Editing a minibinder against the bacterial chaperone NapD

The target is NapD: MNIAGVIVHASPRYKTQVRESLQTLQGVEVHFETPDGRFIVTIEEEEQAIVADTIMNLHKLDGVLSAAMVYQHSEPDEEVENEK

The starting binder is: SNSSKYFEIYVVDENGKIKLRITVFVNEDVEMSEKEIIKDAIEHLNIVKSIYKRRLKKVDGKSRKRIEKRIEFIDENLEILEKELQ

Predicted complex (target, then binder):
């Protein structure tokens, strides 16, 4: 599992369109929206290449001024093993 | 034309090893301050941490451990970024 923290800054006129677009993207979760049109987003995908493609798609959405990947983290998908 | 611009900010340790990288994709010719970008990153991490802490109250077992590890990672990045701002 690969997790990226992303800040999406949208033009004020496009806030609703950008919010709706972000909600349609697989692996994308919108946690918070600031009054100045910044979206606090996390991306979770199995492969880093998919995370990278998602970020490229985010910044190309109509009304998006910028997209910043502020951290990236890899973790095991799930730990279900019972080890002694 | 339709060109994508990006730039990167690197936070390095005393030995020159990269501790953290921020990549910014921009669609306009707007100058962005590195200091403001770091402040935005700190805000992002604090917001996500608060949400994860609320989720901990509602989950147990494996899901709880996964969220706890994500919070630890967030705290590590917060420490790095806050030190950069002093």
């Amino acid at each position: 599992m690969n997790i990226a923290g992303v800040i999406v800054h949208a033009s004020p006129r496009y806030k609703t369109q950008v919010r709706e677009s972000l909600q349609t993207l697989q692996g994308v979760e919108v946690h918070f929206e600031t009054p100045d049109g910044r979206f606090i987003v996390t991306i979770e995908e199995e492969e880093q290449a998919i995370v990278a493609d998602t970020i490229m798609n985010l910044h190309k959405l109509d009304g998006v001024l910028s997209a910043a990947m502020v951290y990236q983290h890899s973790e095991p998908d799930e730990e279900v093993e019972n080890e002694k | 034309s339709n060109s994508s611009k990006y730039f990167e900010i690197y936070v390095v340790d005393e030995n020159g090893k990269i501790k953290l990288r921020i990549t910014v994709f921009v669609n306009e010719d707007v100058e962005m301050s590195e200091k403001e970008i770091i402040k935005d990153a700190i805000e992002h991490l604090n917001i996500v941490k608060s949400i994860y802490k609320r989720r901990l109250k509602k989950v147990d077992g494996k899901s709880r451990k996964r969220i706890e590890k994500r919070i630890e990672f967030i705290d590590e990045n917060l420490e790095i970024l806050e030190k950069e701002l002093q």

All structures and binding effects described here are computed predictions; none has been measured.

Do H to Q at position 44 and I to L at position 51 together do anything to binding? Binder H44 nestles among target G5, V6, I7, I40, V70 and Y71, hydrogen-bonding to the V6 and V41 backbone. Binder I51 touches target H31.

Result: Yes, they weaken predicted binding. L51 still meets target H31, but Q44 loses target V6 and Y71, perhaps because glutamine fits less snugly than the ring.

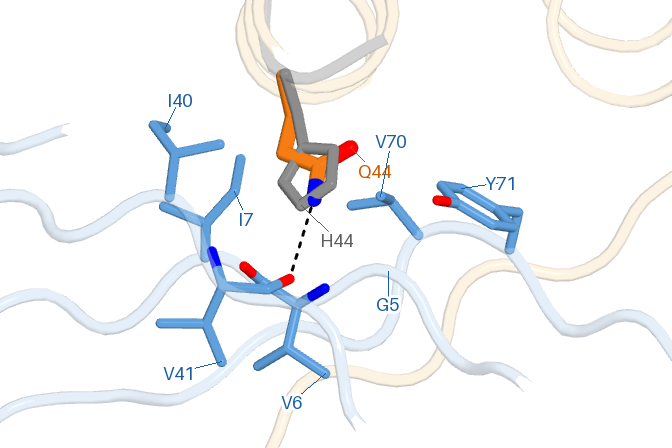
H to Q at position 44, with the old side chain gray, the new orange, and target residues including V6, V41 and Y71 blue. Dashes in these pictures mark polar contacts in a single prediction; the text counts only contacts that most of the models share.

Should we expect I to Y at position 22 with V to M at position 26 to keep, gain or lose binding? On the binder's second strand, I22 rests against target V70, and V26 grazes target L65 and S66.

Result: A large loss is predicted, with no reliable bound structure. The larger side chains may crowd this strand, which pairs with the target's backbone.

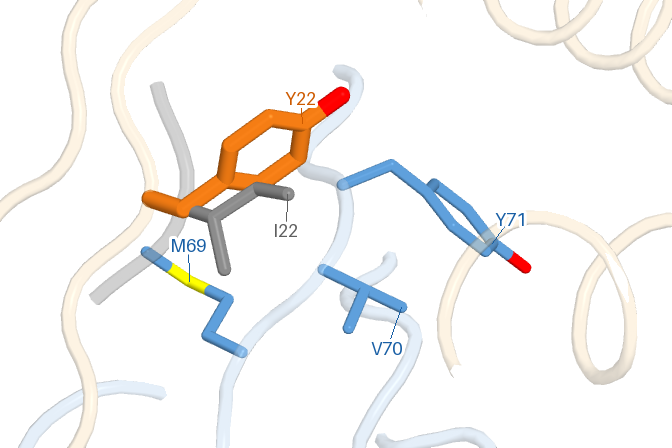
I to Y at position 22, beside target M69, V70 and Y71.

For tighter binding, is it worth synthesizing a variant with F to L at position 25, I to V at position 51 and S to M at position 63? Binder F25 contacts target I55, M56 and H59, while I51 meets target H31 and S63 has no steady partner.

Result: Yes, predicted binding improves, and this becomes the current lead. L25 keeps target H59 and the backbone bond to A67, V51 keeps target H31, and M63 finds no lasting contact. These contacts do not explain the gain.

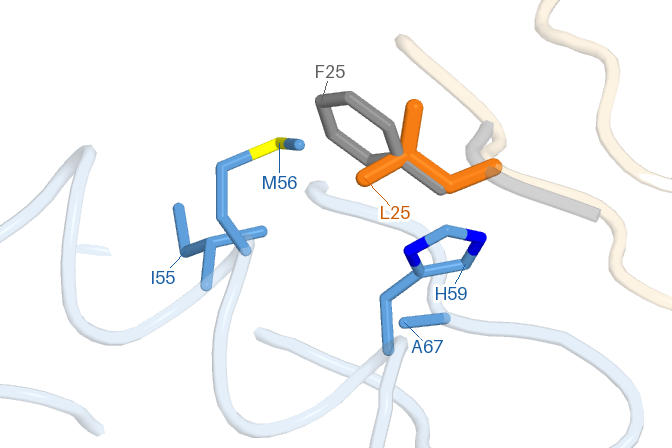
F to L at position 25, near target I55, M56, H59 and A67.

What is your call on L to F at position 25 with H to A at position 44: keep, cut or indifferent? Binder L25 touches target H59, and H44, on the first helix, bonds to target V6 and V41.

Result: Indifferent; modelled binding is flat, and the current lead stays. F25 regains target I55 and M56, while A44 retains only target I7 and I40. Gain and loss may offset each other.

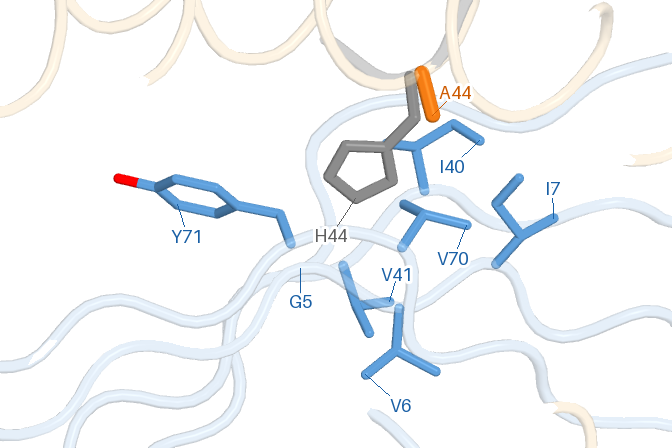
H to A at position 44, among target V6, I7, I40 and V41.

Would I to L at position 47, V to T at position 48 and R to K at position 70 make a stronger or weaker candidate? Binder I47 contacts target F32 and I40, V48 meets target H31 and T42, and R70 forms salt bridges with target E44 and E75.

Result: Much weaker, by prediction. L47 keeps its partners, but T48 only skims the surface and K70 loses target E75. Threonine's polarity and lysine's shorter reach could each contribute.

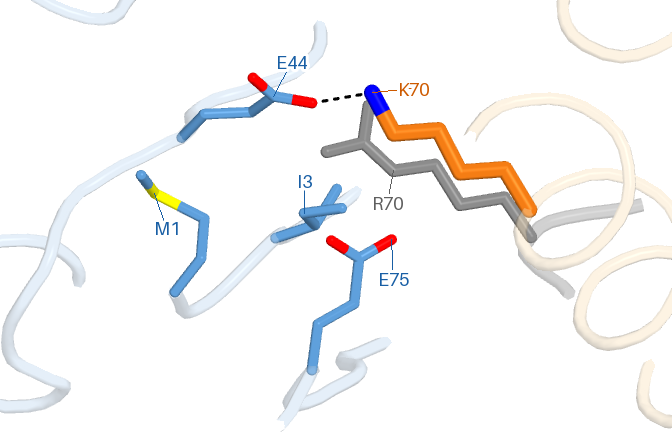
R to K at position 70, near target I3, E44 and E75.

Does binding change with V to A at position 26, H to F at position 44 and R to Y at position 66? Binder V26 brushes target H59, L65 and S66, H44 bonds to the target backbone, and R66 pairs with target E75.

Result: Yes, computed binding falls sharply. F44 keeps most of the packing, but its ring cannot make histidine's hydrogen bonds. Y66 trades the salt bridge for a hydrogen bond to target E44, and A26 remains peripheral. The combined polar losses may be responsible.

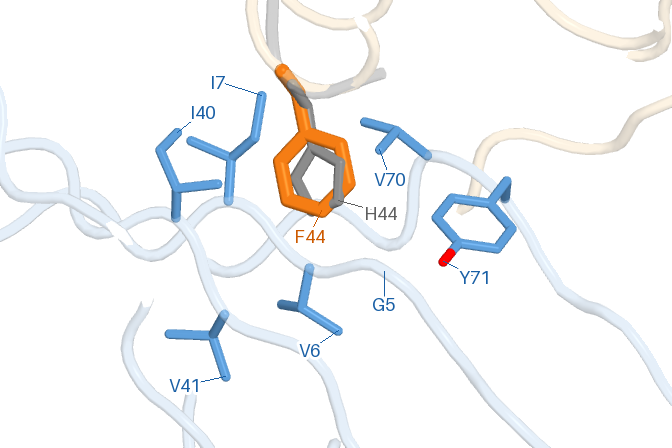
H to F at position 44, among target V6, I7, I40 and V41.

Is binding likely to hold, rise or fall with K to E at position 62 and F to H at position 73? On the binder's second helix, K62 grazes target E78 and N82, and F73 lies against target Y71 and H73.

Result: It is predicted to hold, and the current lead is unchanged. E62 has no steady contact. The new histidine loses target Y71 but hydrogen-bonds to target H73, possibly an even trade.

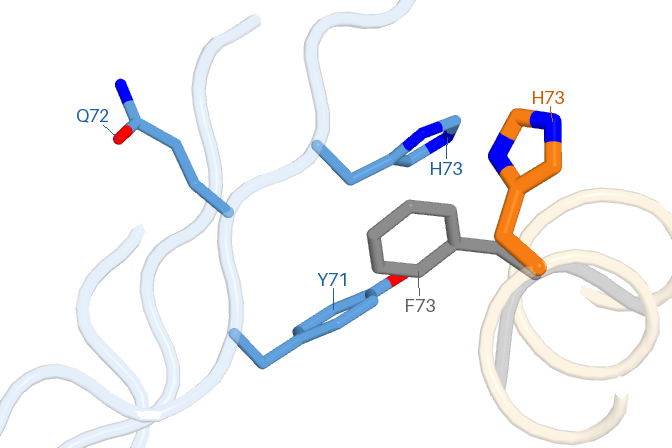
F to H at position 73, beside target Y71, Q72 and H73.

Does N to M at position 27 with E to K at position 43 merit synthesis? Binder N27 hydrogen-bonds to target H59 and V64, and E43 forms a salt bridge with target R38.

Result: No, it is expected to bind worse. M27 lies against target H59 and L65 without those hydrogen bonds. K43 loses the salt bridge, and its positive charge may repel target R38.

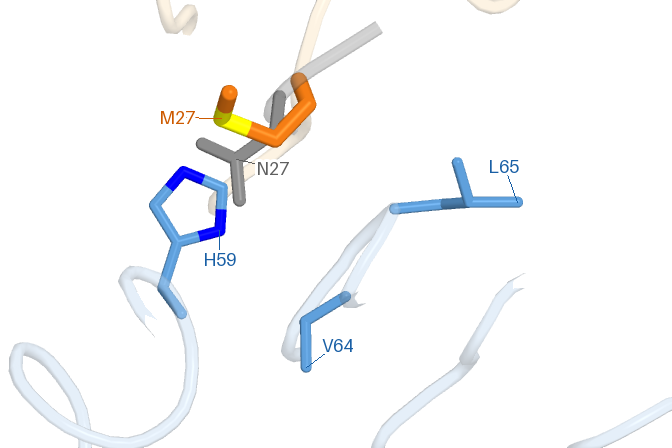
N to M at position 27, near target H59, V64 and L65.

Keep, cut or indifferent: L to D at position 20, L to M at position 25 and R to K at position 70? Binder L20 just reaches target V70, L25 meets target H59, and R70 engages target I3, E44 and E75.

Result: Cut; predicted binding is far worse, and no dependable complex emerges. A charge near hydrophobic target V70 may be costly. K70 again accompanies a large loss, though never on its own.

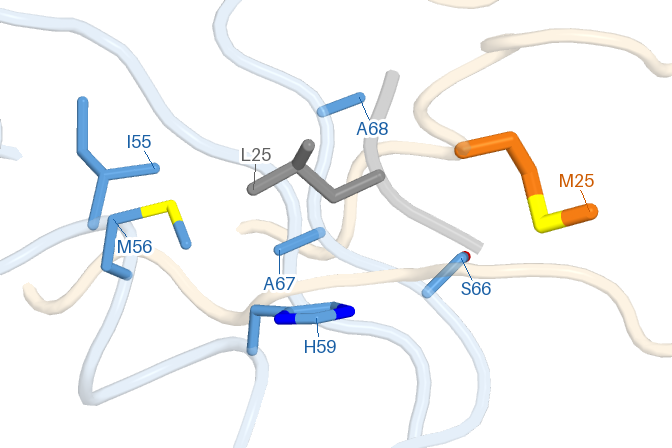
L to M at position 25, laid onto the earlier design's pose near target I55, M56 and H59.

Is the candidate stronger or weaker with N to R at position 27 and Y to F at position 52? Binder N27 bonds to target H59 and V64, while Y52 lightly contacts target T42 and E44.

Result: Stronger in the model, so this becomes the current lead. R27 gives up those bonds but keeps its backbone pairing with target L65 and rests against it. F52 meets target I3. Dropping the hydroxyl may suit that nonpolar neighbour, though neither edit is isolated.

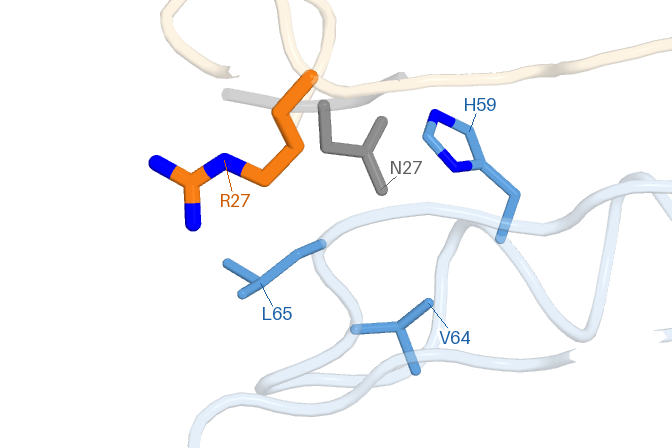
N to R at position 27, near target H59, V64 and L65.

Do S to T at position 4 and F to V at position 73 affect binding at all? Binder S4, on the first strand, hydrogen-bonds to target H59, and F73 contacts target Y71 and H73.

Result: Yes, predicted binding weakens. T4 and V73 keep the same partners, though valine may cover the target's rings less well than phenylalanine.

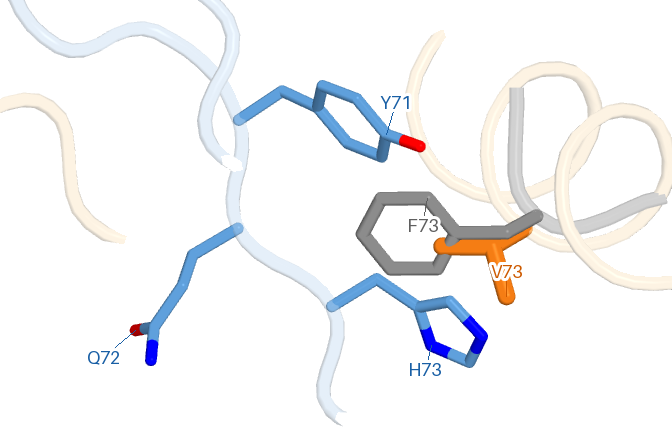
F to V at position 73, beside target Y71, Q72 and H73.

Would you expect V to I at position 24 with V to L at position 48 to keep, gain or lose binding? Binder V24 sits against target A68, and V48 against target T42.

Result: Expect a large loss. Those contacts persist and L48 adds target H31, but binder H44 loses its bond to target V6. Extra bulk may shift a closely fitted interface.

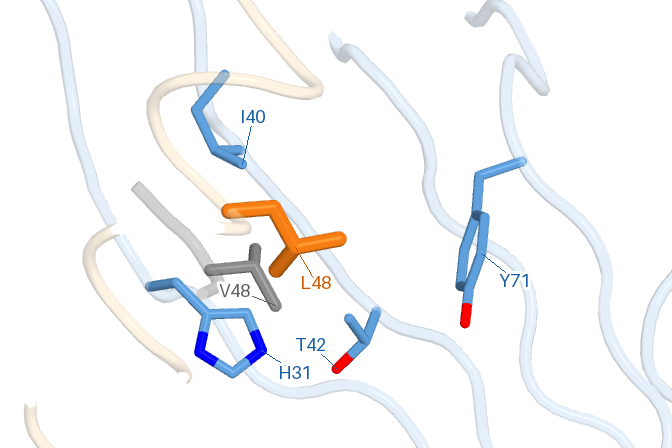
V to L at position 48, near target H31, I40, T42 and Y71.

Is T to I at position 23 with I to V at position 47 worth making for tighter binding? Binder T23 pairs with the backbone of target M69, and I47 touches target F32 and I40.

Result: Probably not; computed binding looks unchanged, so the current lead stays. I23 preserves the pairing, which needs only backbone atoms. V47 keeps target I40 but loses F32.

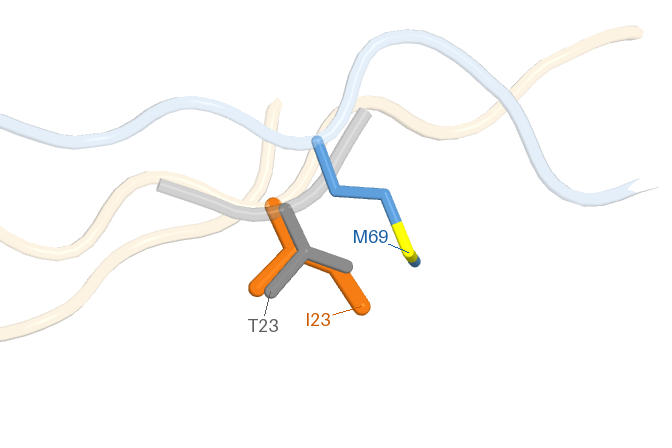
T to I at position 23, beside target M69.

How would you call L to F at position 20 with H to A at position 44: keep, cut or indifferent? Binder L20 grazes target V70, while H44 sits among target G5, V6, I7, I40 and Y71.

Result: Cut; modelled binding drops steeply. F20 has no steady partner, and A44 keeps only target I7 and I40, without the hydrogen bonds. Alanine is tolerated in the earlier variant with F25, so either its cost depends on context or F20 does the damage.

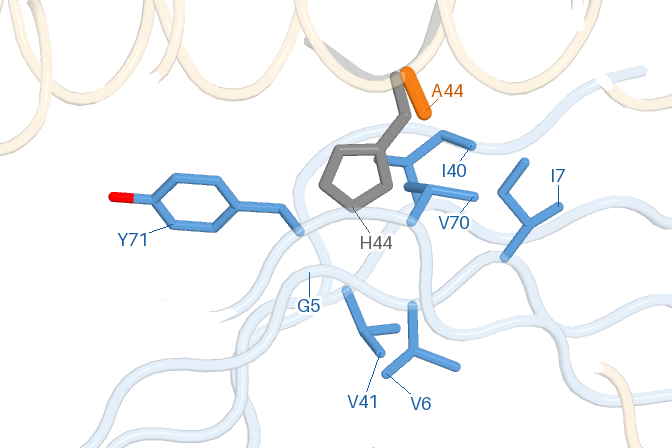
H to A at position 44, with target V6, I7, I40, V41 and Y71.

Would V to D at position 26 and V to I at position 30 give a stronger or weaker candidate? Binder V26 now rests on target S66, and V30, in a loop, on target L65.

Result: Weaker, the prediction suggests. I30 keeps its partner, but D26 only brushes the target, and neighbouring contacts slip. Aspartate is charged and a poor strand former, which may explain it.

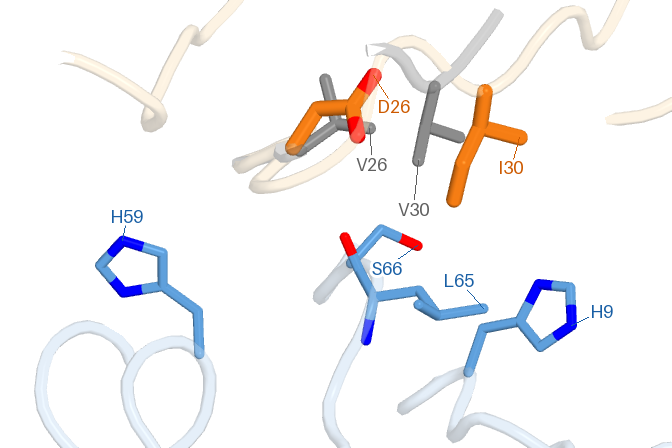
V to D at position 26 and V to I at position 30, near target L65 and S66.

Does anything happen to binding with D to G at position 40, R to P at position 70 and F to Y at position 73? Binder D40 pairs with target R38, R70 with target E44 and E75, and F73 contacts target Y71 and H73.

Result: Yes, predicted binding weakens greatly. Y73 keeps its partners, but those salt bridges vanish. Glycine and proline may also destabilize the binder's helices.

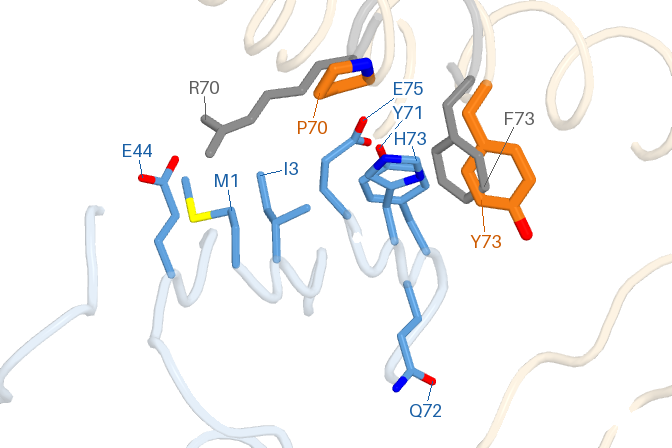
R to P at position 70 and F to Y at position 73, near target E44, Y71, H73 and E75.

The best design overall carries F to L at position 25, N to R at position 27, I to V at position 51, Y to F at position 52 and S to M at position 63. Its interface is confidently modelled, and it is predicted to bind far better than the start.

Its sequence is: SNSSKYFEIYVVDENGKIKLRITVLVREDVEMSEKEIIKDAIEHLNIVKSVFKRRLKKVDGKMRKRIEKRIEFIDENLEILEKELQ

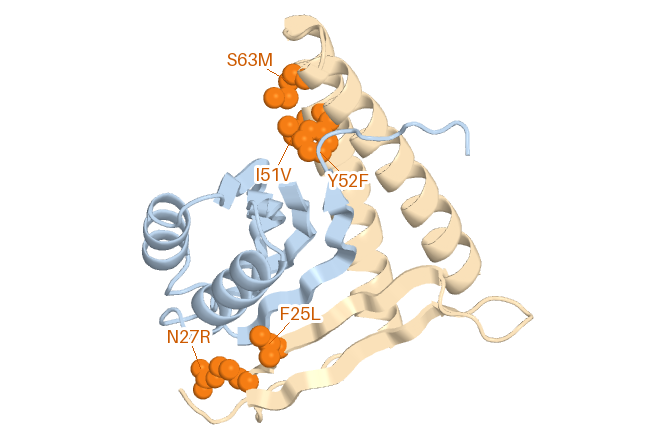
The final complex, with the target pale blue, the binder pale orange and changed side chains as orange spheres.

What, then, does NapD want from a binder? The predictions favor a strand whose positions 23, 25 and 27 pair with the backbone of target M69, A67 and L65. Side chains at those positions have some latitude, while the neighbouring I22, V24 and V26 seem best kept compact and nonpolar.

On the binder's helices, they favor histidine at 44 for packing and bonding to the target backbone, valine at 48 against target T42, and rings at 52 and 73 against target I3 and H73, respectively. They also favor complementary charges: acids at 40 and 43 facing target R38, and arginines at 66 and 70 facing the target's E44 and E75 patch.

Since the edits come in groups, the warnings are inferences: avoid extra bulk at binder positions 22, 24, 26 and 48, aspartate at 20 or 26, a polar residue at 48, a shorter side chain at 70, and glycine or proline within the contacting helices.